Interviewer: The target is a YdhR family protein from Cyanophyceae, with this sequence: MIAVLVQFKLPASMTREHVKELFADIAFMFFDIPGLIRKYFLLAEDTDTVGGVYLWRSRQDAERYYTENFRLSIREQFGSEPFIIYFESPVVVDNMTGEAIAIS

The binder is a nanobody, numbered sequentially along its chain, and it starts as: QVQLVESGGGLVQAGGSLRLSCAASGYTSDIDIMGWFRQAPGKEREGVAAMNLLTGRKLYADSVKGRFTISRDKGKNTVYLQMDSLKPEDTATYYCAARLRGDFLGGDIHWGQGTQVTVSS

Structure prediction before any mutation:
């Protein structure tokens, strides 16, 4: 599995409450994305940093998602450049299901 | 440009039924999800039902499972929401939404203008 961290900055014109409402509005539309296992929408507790953590089945699925259009969307909506970093995730432990999944 | 046109809203007594429709036009072929959201006065907008137009997979909010059904016409970008066993708490403005493939945060969700559903007791 591949984990991807995306981070960027909120513009001063956006409040934390507005961002929470935006995340809640759009979350329902993230179902059935090819190769996406899980996504966390993230809002830093003490800074203007926001983003997401994504768990993907494969690097290929992740790379198809994080395109130039993805970056442009963040620039246009939030006025900042996203930081995107890939992690290999060889093991996932899920205490809600009580399973540990080792994936190549 | 994607345009979404909702229809089928109205006033209905509790226990009744309504069928909403949403037609997408002027879009590119990149729409992968169409769905329905609703917003009651003074409340946050919430997802109701969504469908993947390529796979036919469906998602429902827990509050509507077993009562609402999302469907589509084959060969068209039109989706329907069949709403059965309506309750007063289903009263809201219902919005059609379309997601384009590859969008960040769902920021390219296209919204219709909404159609009112009022359920009286």
């Amino acid at each position: 599995m591949i984990a991807v961290l995306v981070q960027f900055k909120l513009p001063a014109s956006m409040t934390r409450e507005h961002v929470k409402e935006l995340f809640a509005d759009i979350a329902f539309m993230f179902f059935d994305i090819p190769g996406l296992i899980r996504k966390y929408f993230l809002l830093a507790e003490d800074t203007d940093t926001v983003g997401g953590v994504y768990l993907w089945r494969s690097r290929q699925d992740a790379e198809r998602y994080y395109t130039e259009n993805f970056r442009l969307s963040i620039r246009e909506q939030f006025g900042s450049e996203p930081f995107i970093i890939y992690f290999e995730s060889p093991v996932v432990v899920d205490n809600m299901t009580g399973e540990a999944i080792a994936i190549s | 440009q994607v345009q979404l046109v909702e229809s089928g809203g109205g006033l209905v007594q509790a226990g009744g039924s309504l069928r909403l429709s949403c037609a997408a036009s002027g879009y590119t072929s990149d729409i992968d999800i169409m769905g329905w959201f609703r917003q009651a006065p003074g409340k946050e907008r919430e997802g109701v039902a969504a469908m993947n137009l390529l796979t036919g997979r469906k998602l429902y909010a827990d509050s509507v499972k077993g009562r609402f059904t999302i469907s589509r016409d084959k060969g068209k970008n039109t989706v329907y929401l069949q709403m059965d066993s309506l309750k007063p708490e289903d009263t809201a403005t219902y919005y059609c939404a379309a997601r384009l493939r590859g969008d960040f945060l769902g920021g390219d969700i296209h919204w219709g203008q909404g159609t009112q559903v009022t359920v009286s007791s």

How does it sit on the target?

Designer: It has no reliable placement, so there are no contacts to describe yet. All the structures and effects we discuss are computed predictions, and none has been checked by experiment.

Interviewer: The first round is A50F, in the binder's CDR2. What happens?

Designer: It is predicted to be neutral. The binder's position is uncertain with either the small methyl group or the aromatic ring, and the starting design remains the running best.

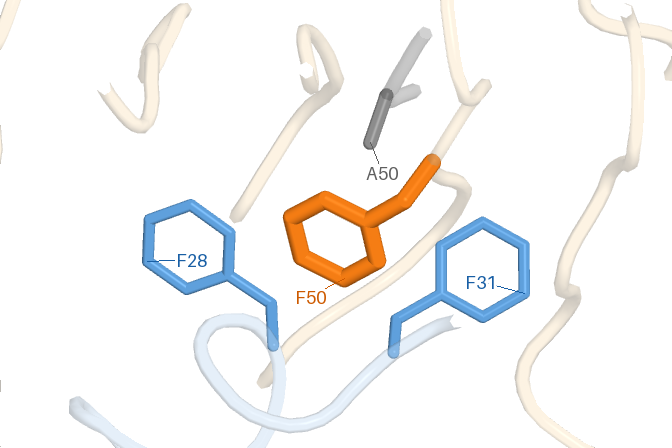
A50F near target F28 and F31, with the old side chain gray, the new one orange and target residues blue. Here and below, any dashes link polar atoms that lie close in one sampled model; the text goes by what most predictions agree on, which may be fewer bonds.

Interviewer: What about N52F/G107N/I109V, across CDR2 and CDR3?

Designer: That combination is predicted to be deleterious and is dropped. Neither design docks convincingly, so contacts cannot explain the difference.

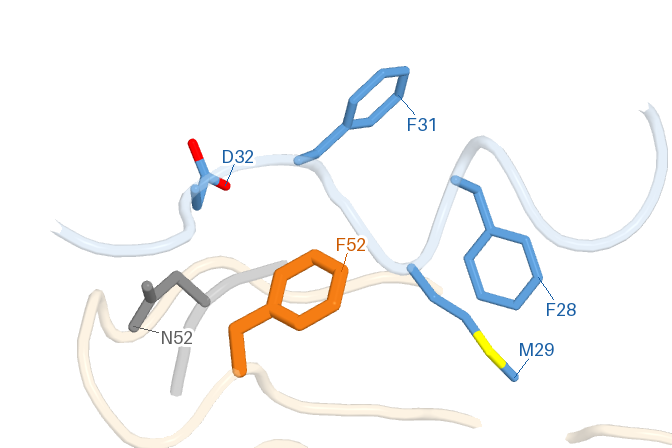
N52F with target F28, M29, F31 and D32.

Interviewer: And T55S, in CDR2?

Designer: The prediction is that it's harmless. Serine keeps the hydroxyl and sheds a methyl, but the placement remains unresolved, and threonine stays.

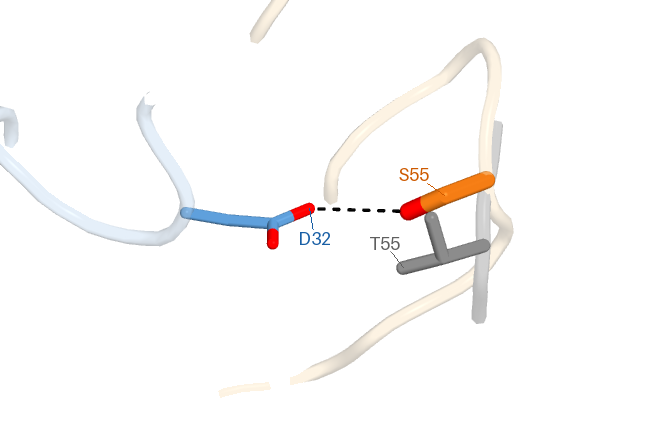
T55S with target D32.

Interviewer: What does G106A do in CDR3?

Designer: It is predicted to stabilize the complex, and it becomes the running best. The binder now adopts a definite pose, with its A106 against L22 in a target helix. Alanine adds a small hydrophobic surface and restricts the backbone more than glycine does, and either effect could help settle the loop.

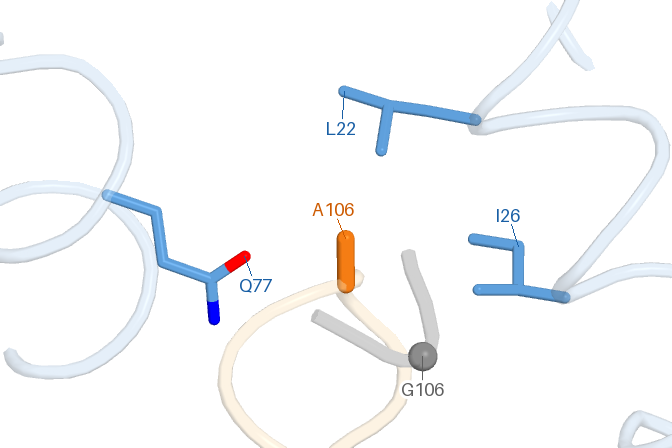
G106A with target L22, I26 and Q77.

Interviewer: Next is I33L/R99D/A106H, in CDR1 and CDR3.

Designer: This is predicted to be very harmful, so it is discarded. In the running best, binder I33 rests on target M29 and F31, binder R99 lies against M29 and hydrogen bonds to its backbone, and binder A106 meets target L22. The variant has no dependable pose. An acid beside methionine or a bulky ring at 106 might fit poorly, but the effects cannot be separated.

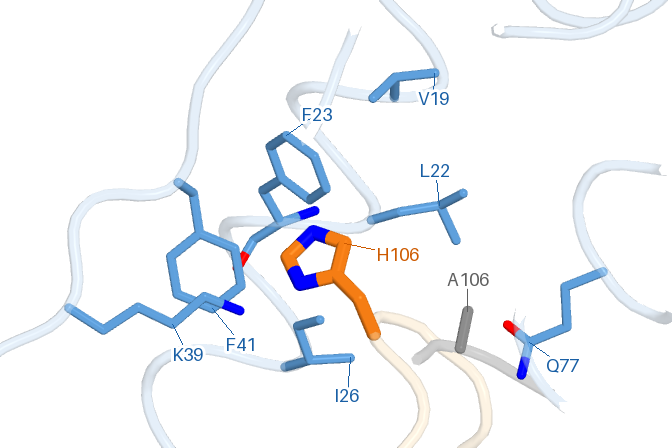
A106H with target residues including L22, F23, I26 and Q77.

Interviewer: How does R57I/K58W/A106S fare, in CDR2 and CDR3?

Designer: It is predicted to destabilize the complex greatly and is not kept. The placement becomes uncertain again. Isoleucine cannot reproduce binder R57's salt bridge to target D32, and serine puts a polar group where alanine met target L22. Binder K58 only grazes target F31, though a large tryptophan there could also contribute.

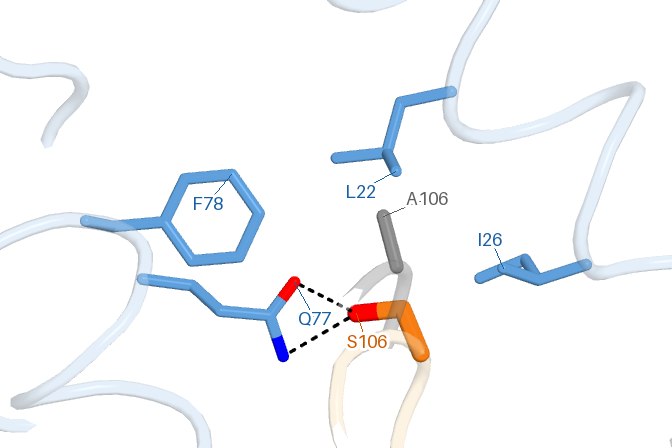
A106S with target L22, I26, Q77 and F78.

Interviewer: And R57N alone?

Designer: That substitution is predicted to be neutral. Asparagine stays against target D32, trading the salt bridge for a hydrogen bond, while binder L105 gains contact with target F8. This suggests that an uncharged polar partner can serve D32 too. The running best retains arginine.

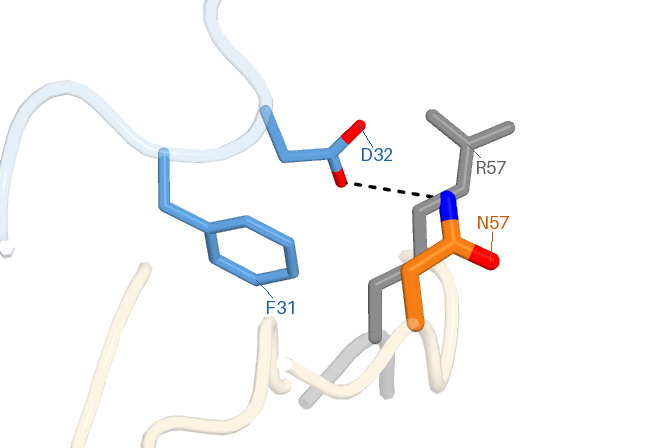
R57N with target F31 and D32.

Interviewer: What comes of R99V/L105M/G107L, all in CDR3?

Designer: Together they are predicted to be beneficial, and all three carry forward. Binder V99 still touches target M29, without arginine's hydrogen bond. Binder residue 105 leaves target I74 for the aromatic group Y54, W56, Y65, Y66 and F70. Binder residue 107 exchanges a backbone hydrogen bond to target Q77 for contact with F23, F41 and F78.

Elsewhere, binder N52 moves its hydrogen bonding to the backbone of target F31 and D32, and binder I109 loses target M29. Burying more hydrophobic surface plausibly explains the gain, but no single substitution can take the credit.

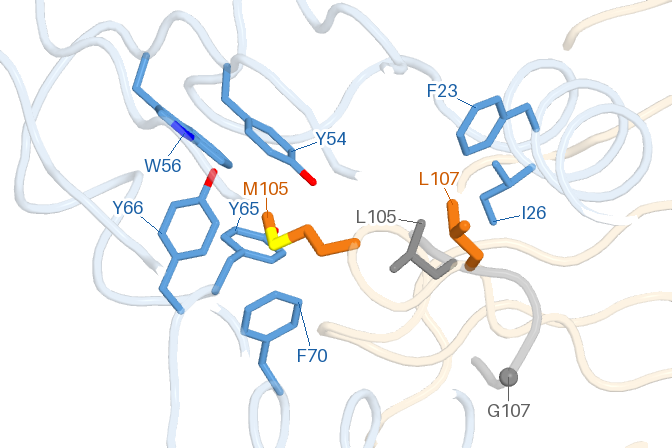
L105M/G107L with target F23, I26, Y54, W56, Y65, Y66 and F70.

Interviewer: What about I33V, in the binder's CDR1?

Designer: It is predicted to be harmless, without improving the running best. The shorter valine still reaches target M29 and F31, while binder F104 loses contact with target I26. Isoleucine stays.

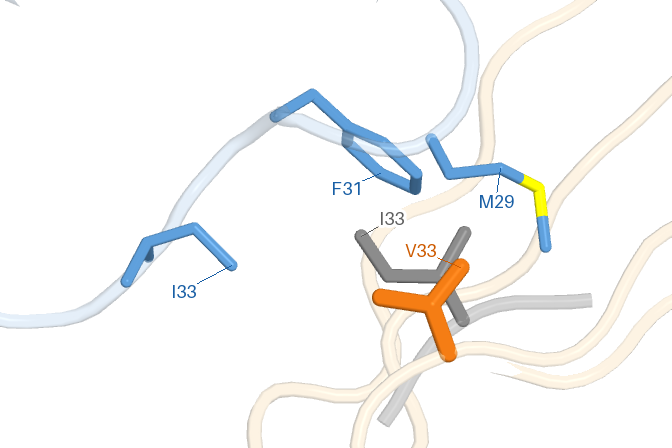
Binder I33V with the target's M29, F31 and I33.

Interviewer: And M51L, in CDR2?

Designer: Another neutral prediction, so methionine is retained. Both side chains merely brush target F31, which probably leaves little to gain or lose.

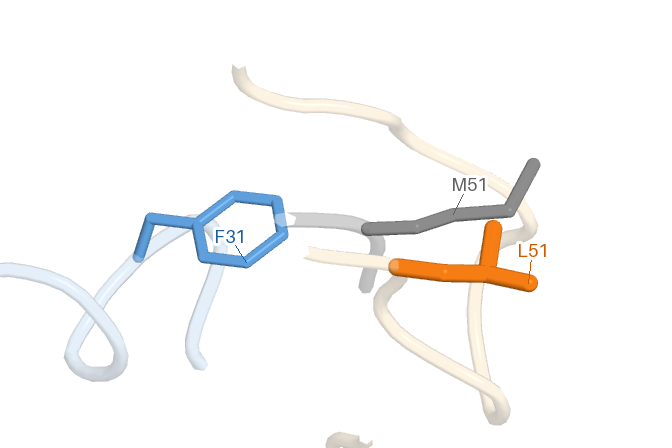
M51L with target F31.

Interviewer: The next round combines R57F/R101P/A106R.

Designer: That set is predicted to be strongly deleterious and is rejected. Beforehand, binder R57 pairs with target D32, binder R101 leans on target Y65, and binder A106 now nestles against target F70, S73 and I74. Afterward, no clear pose emerges. Losing the salt bridge, constraining CDR3 with proline and crowding alanine's site are all possible causes.

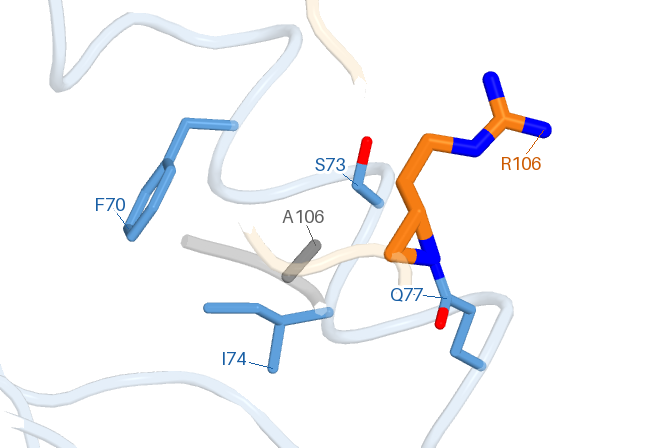
A106R with target F70, S73, I74 and Q77.

Interviewer: How about L59F/V99W/F104L, in CDR2 and CDR3?

Designer: These are predicted to destabilize the complex severely, leaving the running best unchanged. There, binder L59 covers target F28 and F31, binder V99 meets target M29, and binder F104 sits among target I26, F30, I33 and Y65. The variant cannot be placed reliably. All the replacements are hydrophobic, so size and shape seem to matter, although the responsible position is unknown.

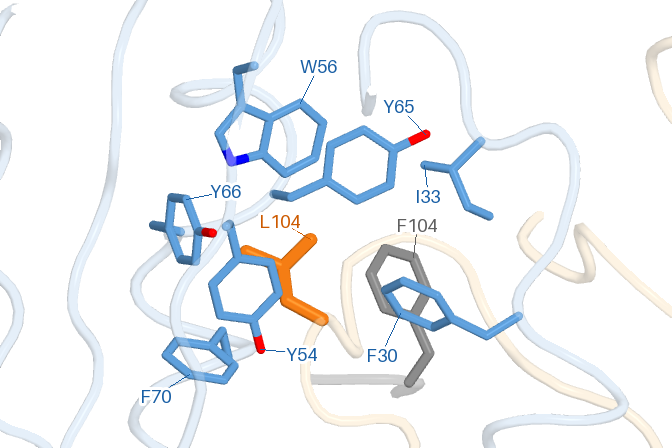
F104L with target residues including F30, I33 and Y65.

Interviewer: What happens with K58T/R101E/L107R, in the same loops?

Designer: The trio is predicted to be helpful and becomes the running best. The pose shifts. Binder residue 107 leaves the target's phenylalanines to lie along E76 and Q77, forming a salt bridge with E76 and a hydrogen bond to its backbone. Binder residue 101 loses target Y65 and finds no lasting partner, while T58, like the lysine, only skims target F31.

Binder V99 and D103 also gain target F30, and binder N52 returns from the target backbone to D32's side chain. Arginine suits an acidic neighbor, but the benefit may come from the wider rearrangement.

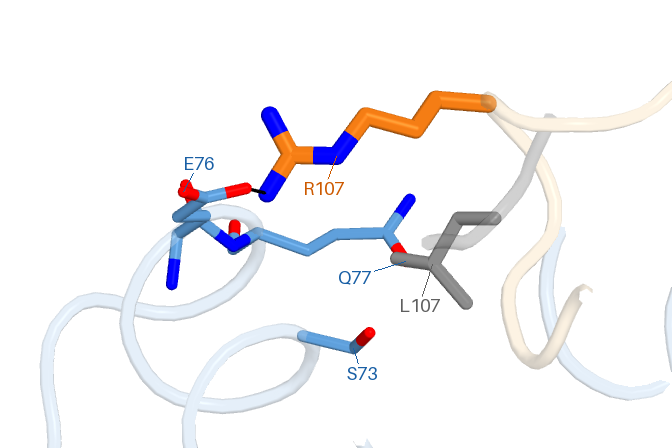
L107R with target S73, E76 and Q77.

Interviewer: And I109N, in CDR3?

Designer: By itself, it is predicted to be very harmful, so isoleucine stays. Binder I109 lies against target D25, M29 and F30, whereas asparagine holds no consistent contact. Binder A97 also loses target M29, binder D103 loses target F30, and binder N52 switches back to the target backbone. The likely lesson is that this patch needs hydrophobic cover that an amide cannot supply.

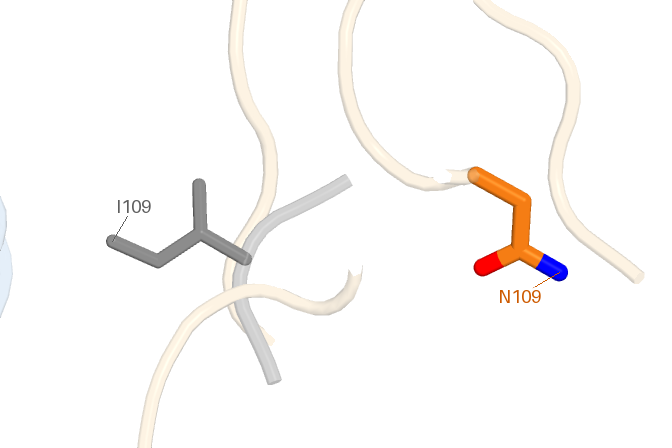
Close-up of the binder's I109N.

Interviewer: What does I33V do on the present running best?

Designer: Here it is predicted to be beneficial, and it is kept. Valine touches target M29 and F31 just as isoleucine does, so the contacts don't explain the gain. The same substitution was predicted to be neutral before K58T/R101E/L107R, which suggests that its value depends on the surrounding sequence and pose.

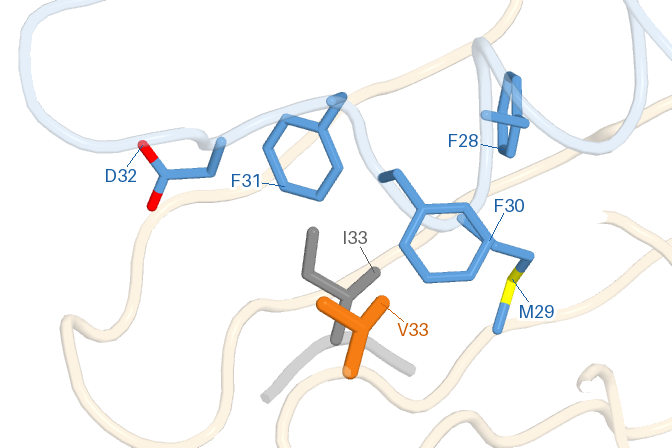
I33V with target F28, M29, F30, F31 and D32.

Interviewer: And D30S, also in CDR1?

Designer: It is predicted to be neutral and is not adopted. Neither aspartate nor serine keeps in touch with the target, which probably explains why removing the charge matters so little.

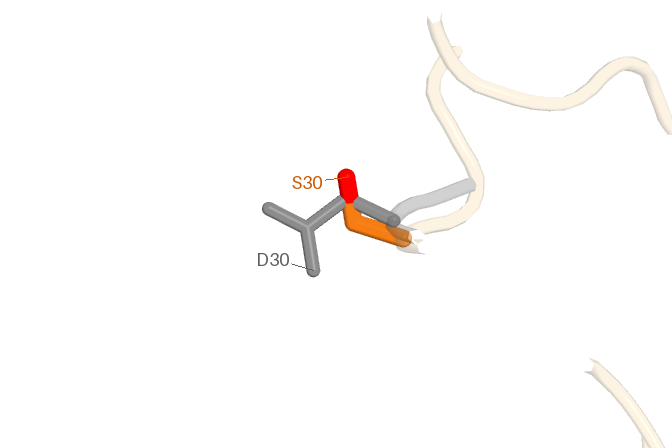
Close-up of the binder's D30S.

Interviewer: Which design comes out best overall?

Designer: The one carrying I33V/K58T/R99V/R101E/L105M/G106A/G107R: QVQLVESGGGLVQAGGSLRLSCAASGYTSDIDVMGWFRQAPGKEREGVAAMNLLTGRTLYADSVKGRFTISRDKGKNTVYLQMDSLKPEDTATYYCAAVLEGDFMARDIHWGQGTQVTVSS

It is predicted to form a far more favorable complex than the starting design, with moderate confidence in the modelled interface.

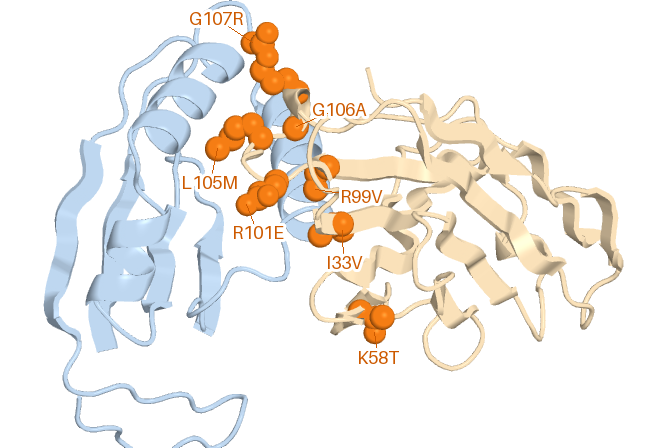
The whole final complex, with the target pale blue, the binder pale orange and side chains that differ from the start as orange spheres.

Interviewer: So what does this target want from a binder?

Designer: The predictions favor hydrophobic cover over target F28, M29, F30 and F31, supplied by binder V33, A50, L59, A97, V99 and I109. Of these, I109 has the clearest individual support. Next door, target D32 takes hydrogen bonds from binder N52 and T55 and a salt bridge from R57, where asparagine is predicted to do about as well.

In CDR3, they favor alanine at 106, against target L22 and I26. Binder F104 and M105 lay large nonpolar side chains along the target's helical surface from Y65 to Q77, and binder R107 hydrogen bonds with target E76 and Q77, although its salt bridge is absent from the final model. The binder's framework joins in, with F37 on target D25, F28 and M29, and R45 pairing with D25.

The predictions argue most directly against a polar residue like asparagine at 109. More tentatively, because these changes come only in combinations, they discourage bulky or polar residues at 106, nonpolar ones at 52 or 57, and aspartate or tryptophan at 99.